Side-chain swaps in a nanobody modelled against an Acinetobacter protein

The starting design is a 119-residue nanobody, modelled on a mostly helical surface of a crAss001_48 related protein from Acinetobacter, possibly one domain of it. All structures and outcomes here are model predictions, and none comes from an experiment.

Target sequence: MEGYRLFAKPQPPKNHIERMQSEKHELDVKLTALKAFLAKLGTDEAPLLTDEQVNSLELQAKAMEDYSDILGYRIEYDSEYLNAIGG

Starting nanobody: QVQLVESGGGLVQAGGSLRLSCAASGSVSGINEAGWYRQAPGKQRELVAAIFFLGFTIYADSVKGRFTISRDNAKNTVYLQMNSLKPGDTAVYYCNLRPADQEEPKFYWGQGTQVTVSS

A model of the two together, with the target as the first chain:
């Protein structure tokens, strides 16, 4: 099955591992910014948000973190798999 | 009216552990957000860890993997478990929190507890 993909037209510059790496990087940049925003809640710069708005951002941060962790696992596994089958 | 009392600080050798507690008293029926901050002599206060209403946590890079923030809403208490302590962790540690059931939402601060890590 992997040989079929290898016979197809060369993938665009973004093969599935490269696409996951790019997606994870972009996600992590946004997650870092969201965490910095949330950290302001304990400072003089605390934003004016309702409890519901803060809770929603908290849920968003957790979802982004879980997604980033899953992308990391997939990148590692798929990279090791491709190396194991020699291409 | 809410008051915070920190405890659990002290002197410990490098590699040791301490658990800080921050107990909220007064009309408190839960904790929305809470955090631990530290300030070493001659330095600015820095965030160490924060925990949010649904349990999401944030840690300073310098303490990730060594420190754990947690809470017990039944006791209105926030904890900081500090493992593998280093001399660079020496500071006064402050907690803050925003109670859930307040007419005016604001953060309250504890008085601070000294943590000293000897080499």
């Amino acid at each position: 099955m992997e040989g079929y993909r290898l016979f197809a037209k060369p993938q665009p510059p973004k093969n599935h591992i490269e696409r996951m790496q790019s997606e994870k990087h972009e996600l992590d940049v946004k997650l870092t910014a969201l965490k910095a925003f949330l950290a302001k809640l304990g400072t003089d710069e605390a934003p004016l948000l309702t409890d519901e708005q803060v809770n929603s951002l908290e849920l968003q941060a957790k979802a982004m973190e879980d997604y980033s962790d899953i992308l990391g696992y997939r990148i590692e596994y798929d990279s090791e798999y491709l190396n194991a089958i020699g291409g | 009216q809410v008051q915070l009392v920190e405890s659990g600080g002290g002197l410990v050798q490098a590699g040791g552990s301490l658990r800080l507690s921050c107990a909220a008293s007064g009309s408190v029926s839960g904790i929305n957000e809470a955090g631990w901050y530290r300030q070493a002599p001659g330095k600015q206060r820095e965030l160490v860890a924060a925990i949010f209403f649904l349990g999401f946590t944030i840690y300073a890079d310098s303490v990730k993997g060594r420190f754990t923030i947690s809470r017990d809403n039944a006791k209105n208490t926030v904890y900081l478990q500090m493992n593998s302590l280093k001399p660079g962790d020496t500071a006064v540690y402050y907690c803050n929190l925003r109670p859930a059931d307040q007419e005016e939402p604001k953060f309250y601060w504890g008085q601070g507890t000294q943590v000293t890590v000897s080499s």

Numbering runs sequentially along each chain and follows no antibody scheme. The binder's CDR2 loop makes most of the contacts. The backbone of Phe53, Leu54, Gly55 and Phe56 hydrogen-bonds to target Glu58, while Phe52, Phe56 and Ile58 rest against the helical surface around it. In CDR3, Asn96 hydrogen-bonds to the backbone of target Gly42, Arg98 forms a salt bridge with target Asp51, and Phe107 covers target Leu41 and Gly42. Each step alters the incumbent, the best design so far, and is compared with it.

Step 1 swaps binder Phe56 to Ala. The phenylalanine lies across target Lys35, Glu58, Ala61, Lys62 and Glu65. Following this swap, predicted binding is reduced, and the incumbent stays. The variant has no reliable placement on the target, so its contacts are unknown. A methyl group is probably too small to cover the patch formed by Ala61 and the carbon stems of its charged neighbours.

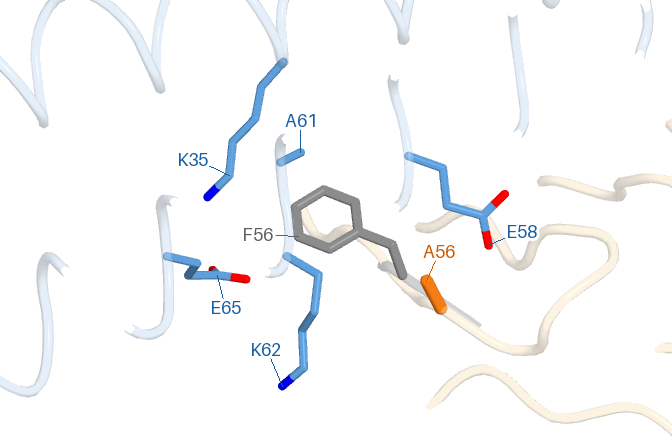
Binder Phe56 to Ala beside target Lys35, Glu58, Ala61, Lys62 and Glu65, with the old side chain gray, the new one orange and target residues blue. Dashes in these pictures mark polar contacts in a single prediction; the text follows the consensus of the predictions, so the two can differ.

Step 2 swaps binder Phe52 to Tyr and Phe56 to Trp. Phe52 touches target Leu38 and Glu58, and Phe56 covers the patch around Ala61. When both go into the binder, predicted affinity falls, and neither is kept. The model cannot settle on a bound arrangement. A hydroxyl near Leu38 or a larger ring near Ala61 could be a poor fit, but the two effects cannot be separated.

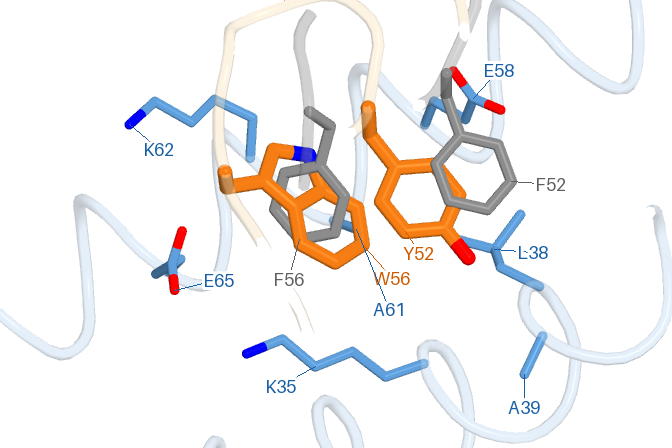
Binder Phe52 to Tyr and Phe56 to Trp, with target residues including Leu38, Glu58 and Ala61.

Step 3 swaps binder Phe52 to Ile and Phe56 to His, replacing the same rings over target Leu38 and Ala61. The computed verdict is that the pair destabilizes binding, so the incumbent stands. The placement is again uncertain. Isoleucine branches close to the backbone and histidine is more polar than phenylalanine, and either difference might spoil the packing.

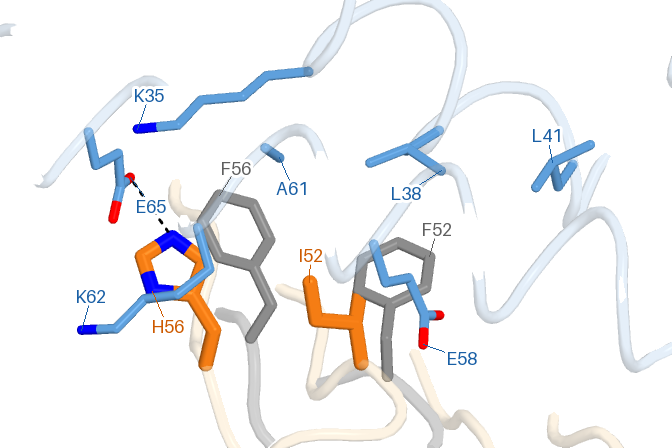
Binder Phe52 to Ile and Phe56 to His, with target residues including Leu38, Glu58 and Ala61.

Step 4 swaps binder Leu54 to Val. The leucine contacts target Glu58 and Leu59, and its backbone bonds to Glu58. The variant is expected to bind more weakly than the incumbent and is set aside. No dependable model of the complex emerges. Valine is one carbon shorter and may fail to reach Leu59, or its branching may disturb the turn that holds Glu58.

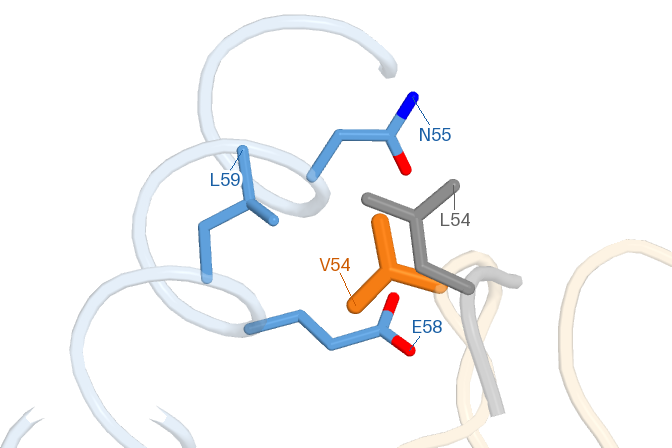
Binder Leu54 to Val, laid onto the earlier design's pose, with target Asn55, Glu58 and Leu59.

Step 5 swaps binder Phe52 to Val and Ile58 to Asp. Phe52 sits against target Leu38 and Glu58, and Ile58 against target Lys35. Introducing the pair gives a decline in predicted binding, and both are dropped. The variant cannot be positioned with confidence. Each swap removes nonpolar surface from the interface, though this step alone cannot assign the loss to either.

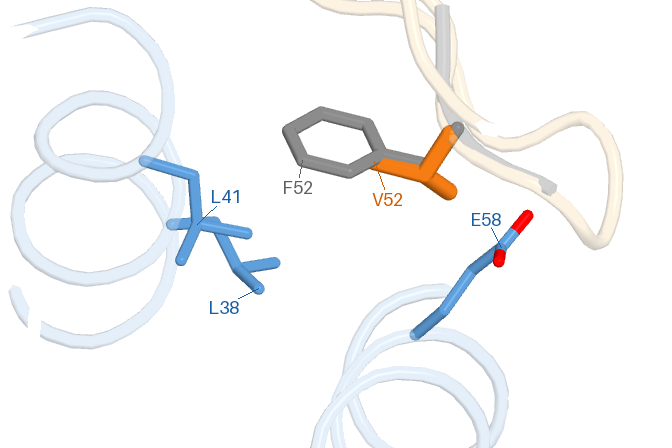
Binder Phe52 to Val, laid onto the earlier design's pose, with target Leu38, Leu41 and Glu58.

Step 6 swaps only binder Phe52 to Val, removing the ring that meets target Leu38 and Glu58. With this swap, the model suggests the binder may well hold the target less avidly, and Phe52 stays. The bound geometry is unresolved. Valine suffices to cause a loss, plausibly because so short a side chain cannot span the gap to Leu38.

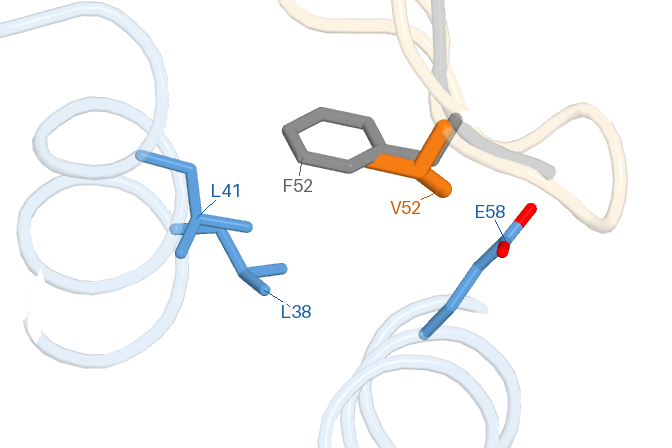
The single binder swap Phe52 to Val, laid onto the earlier design's pose, with target Leu38, Leu41 and Glu58.

Step 7 swaps only binder Ile58 to Asp, at the contact with target Lys35. Following the swap, modelled binding is reduced, and Ile58 remains. No trustworthy pose is found, so each half of step 5 is unfavorable on its own. An acid beside a lysine might promise a salt bridge, but the useful contact here seems to be with the lysine's hydrocarbon stem.

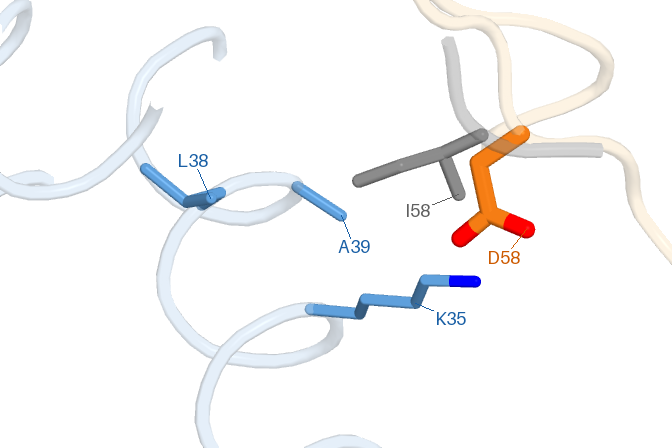
Binder Ile58 to Asp, with target Lys35, Leu38 and Ala39.

Step 8 swaps binder Phe53 to Ala. The ring leans on target Asn55, and the backbone bonds to target Glu58. With alanine in the binder, computed affinity falls, and the swap is discarded. The model is unsure where this variant sits. Alanine retains the backbone groups needed for the hydrogen bond, which suggests that the side chain also contributes something.

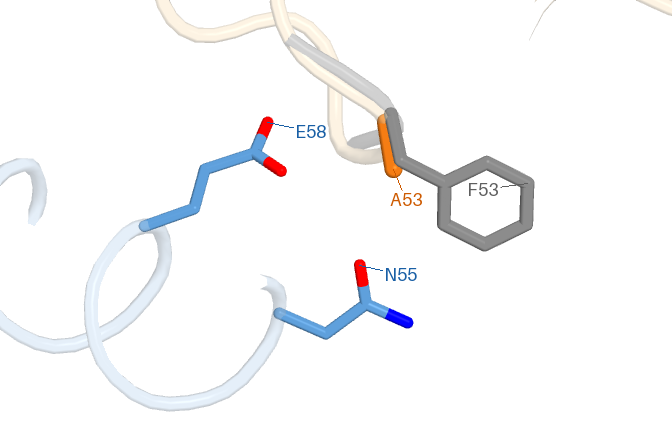
Binder Phe53 to Ala, laid onto the earlier design's pose, with target Asn55 and Glu58.

Step 9 swaps binder Phe53 to Lys, replacing the same ring beside target Asn55. The predicted verdict is stabilizing for binding, and this variant becomes the incumbent. Lys53 keeps the backbone bond to target Glu58 but gives up the Asn55 contact and forms no salt bridge, so the contacts do not explain the gain. A long, positive side chain may suit the surroundings of the acidic Glu58, offering an attraction that alanine lacks.

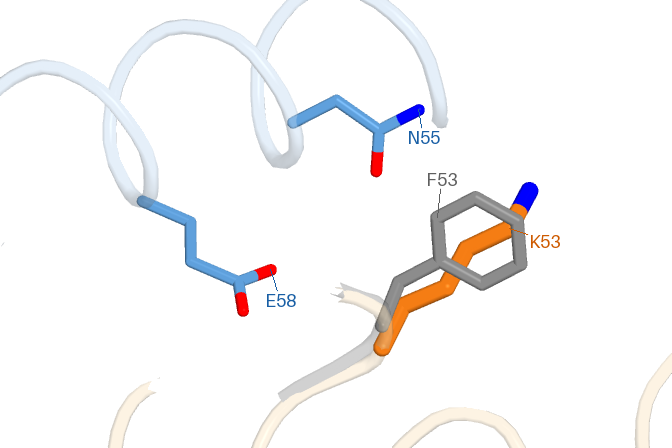
Binder Phe53 to Lys, with target Asn55 and Glu58.

Step 10 swaps binder Phe52 to Met. In the current model, the ring touches target Leu38, Leu41 and Glu58. The variant is expected to bind about on par with the incumbent, which is retained. Methionine contacts Leu38 and Glu58 but not Leu41. Taken with the valine result, this suggests that position 52 needs nonpolar reach and can do without an aromatic ring.

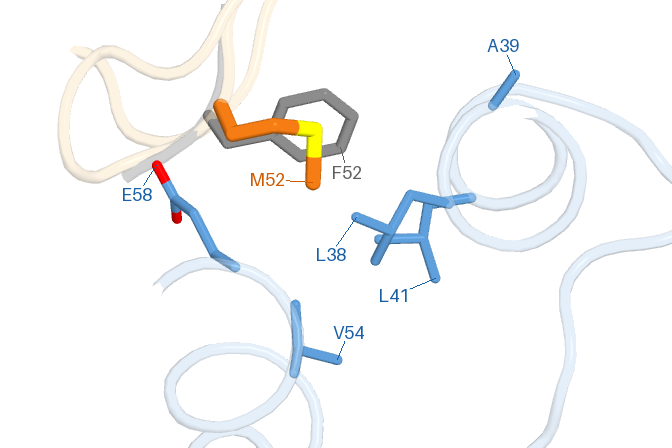
Binder Phe52 to Met, with target residues including Leu38, Leu41 and Glu58.

Step 11 swaps binder Glu33 to Tyr and Leu54 to Phe. Glu33, in CDR1, only grazes target Val54, while Leu54 meets target Glu58 and Leu59. Introducing both gives an improvement in predicted binding, and both carry forward. Tyr33 rests on target Gly42, and Phe54 adds target Asn55 to the leucine's contacts. Elsewhere, binder Ile58 reaches target Leu38, Arg98 bonds to the backbone of target Leu49, and the backbone of Asp101 bonds to target Asp51. A like-charge approach between binder Lys64 and target Lys35 disappears. The two rings probably cover more of the target, but neither can be credited alone.

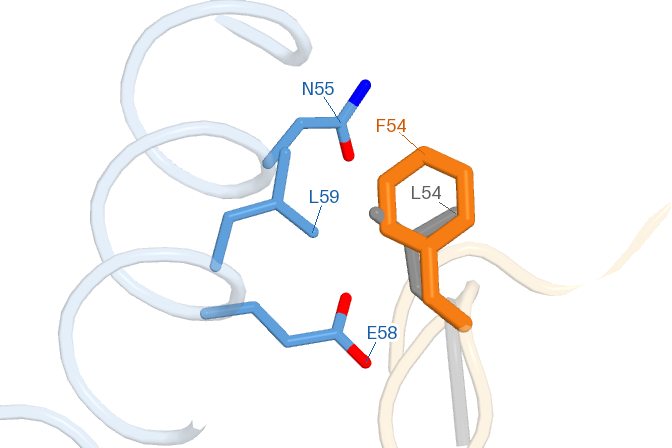
Binder Leu54 to Phe, with target Asn55, Glu58 and Leu59.

Step 12 swaps binder Ile58 to Ser and Phe107 to Trp. Ile58 now touches target Lys35 and Leu38, and Phe107 lies over target Leu41 and Gly42. With this pair, the binder is predicted to bind far less avidly, and the incumbent is unchanged. No credible docking results. Serine may leave a nonpolar patch uncovered, tryptophan may crowd the surface at Gly42, or both may contribute.

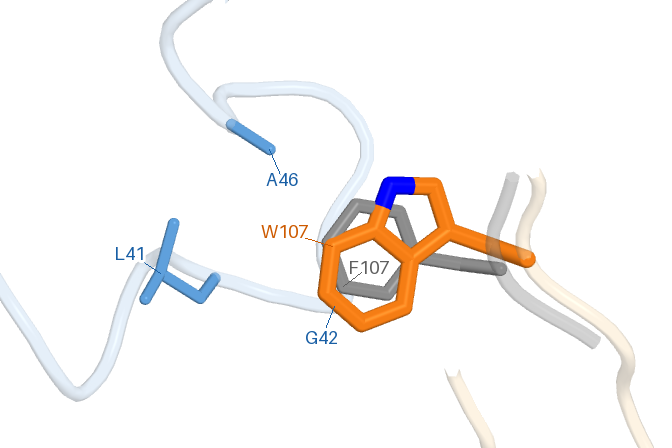
Binder Phe107 to Trp, with target Leu41, Gly42 and Ala46.

Step 13 swaps binder Ile58 to Tyr, again at the contact with target Lys35 and Leu38. Following the swap, predicted binding is greatly reduced, and isoleucine stays. Tyr58 touches target Ala39 and loses both earlier partners, and a new hydrogen bond from binder Asn32 to target Asp51 does not compensate. The rigid ring apparently cannot fit where the compact aliphatic side chain does.

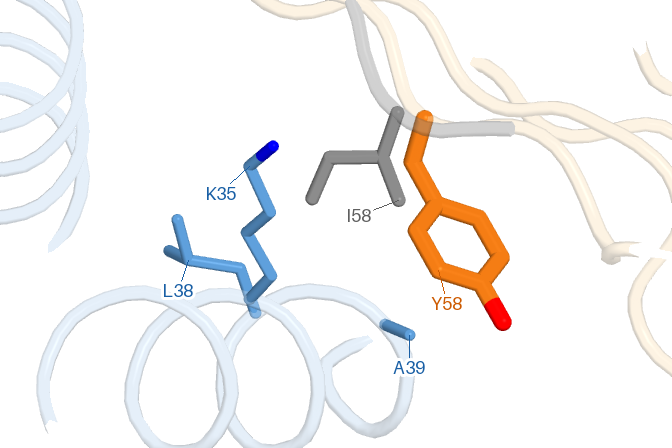
Binder Ile58 to Tyr, with target Lys35, Leu38 and Ala39.

Step 14 swaps binder Phe52 to Met and Phe56 to Leu. Phe52 here contacts target Leu38, Val54 and Glu58, and Phe56 still spans the patch from target Lys35 to Glu65. When both enter the binder, modelled affinity rises, making this the new incumbent. Met52 holds Leu38 and Glu58, and Leu56 keeps all the former contacts except Glu65. Binder Tyr33 gains packing and a hydrogen bond with the backbone at target Ala39, binder Leu47 leaves Ala39, and Asn32 bonds to target Asp51. The slimmer side chains may let the binder settle differently while still covering the nonpolar surface. Met52 was about neutral earlier, which hints at Leu56, but the background has changed and leucine is not tested alone.

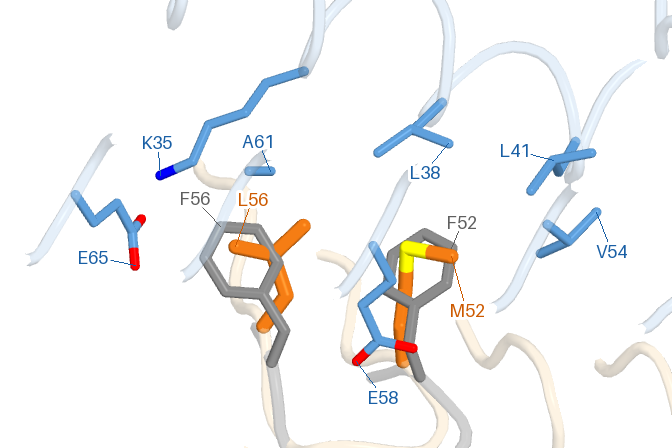
Binder Phe52 to Met and Phe56 to Leu, with target residues including Lys35, Leu38, Glu58 and Ala61.

Step 15 swaps binder Phe107 to Val. The ring contacts target Leu41, Gly42 and Ala46. The computed verdict is stabilizing for binding, and Val107 joins the incumbent. Valine touches only Gly42, while binder Arg98 comes to lie against Leu41 and loses its bond to target Leu49. Binder Tyr37 also loses its contacts with target Ala39 and Gly42. These mostly lost contacts do not readily explain the gain, though a smaller side chain may ease crowding and make room for Arg98.

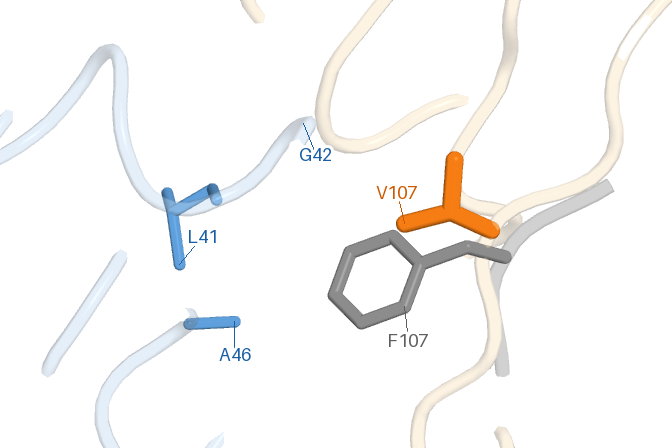
Binder Phe107 to Val, with target Leu41, Gly42 and Ala46.

Step 16 swaps binder Gly55 to Phe and Ile58 to Gln. The glycine backbone bonds to target Glu58, and the isoleucine now lies against target Lys35 and Ala39. The variant is expected to bind more weakly than the incumbent and is not adopted. Phe55 keeps the backbone bond but adds no contact. Gln58 touches Lys35 and hydrogen-bonds to its backbone, but both it and binder Tyr33 lose their packing against Ala39. That loss or strain from replacing a glycine in the turn could be responsible.

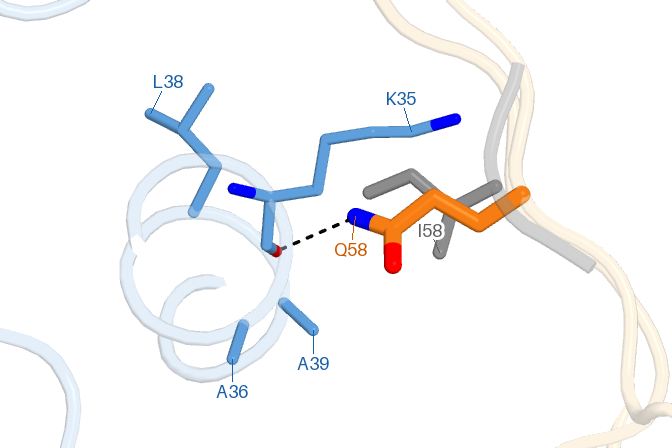
Binder Ile58 to Gln, with target Lys35, Ala36, Leu38 and Ala39.

The best design overall is the incumbent from step 15, carrying Glu33 to Tyr, Phe52 to Met, Phe53 to Lys, Leu54 to Phe, Phe56 to Leu and Phe107 to Val. It is predicted to bind far better than the starting design, with a confidently modelled interface.

Final nanobody: QVQLVESGGGLVQAGGSLRLSCAASGSVSGINYAGWYRQAPGKQRELVAAIMKFGLTIYADSVKGRFTISRDNAKNTVYLQMNSLKPGDTAVYYCNLRPADQEEPKVYWGQGTQVTVSS

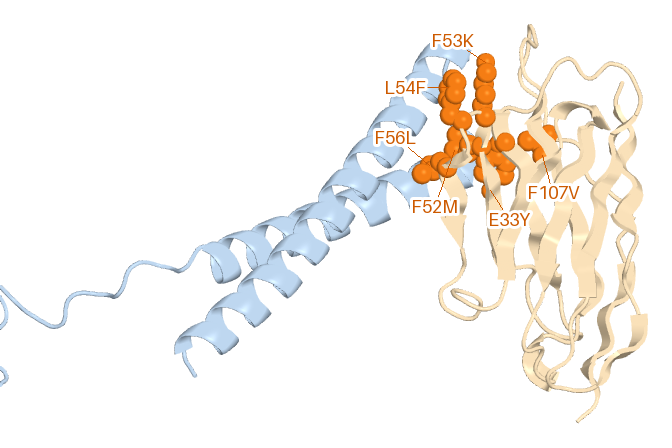
The whole final complex, with the target pale blue, the binder pale orange and side chains that differ from the start as orange spheres.

Against this target, the predictions favor a CDR2 turn whose backbone, from binder position 53 to 56, hydrogen-bonds to target Glu58. Around that anchor they favor a long nonpolar side chain at 52 for target Leu38, lysine at 53, and a large hydrophobe at 54 for target Leu59. Position 56 suits a medium hydrophobe over target Ala61 and the nearby lysine stems, and position 58 suits isoleucine against target Lys35 and Ala39. Near target Gly42, the favored design has tyrosine at 33 and a compact valine at 107, while Asn32 bonds to target Asp51. The preferences at 33, 54 and 56 rest on paired swaps.

The predictions disfavor shortening positions 52, 53, 54 or 56 to valine or alanine as tried here, and every variant that replaces Ile58 fares worse. Extra bulk is no general remedy, since both variants containing a new tryptophan lose ground, albeit alongside a second swap. Despite its many charged residues, this surface appears to reward backbone hydrogen bonds and closely fitted nonpolar side chains.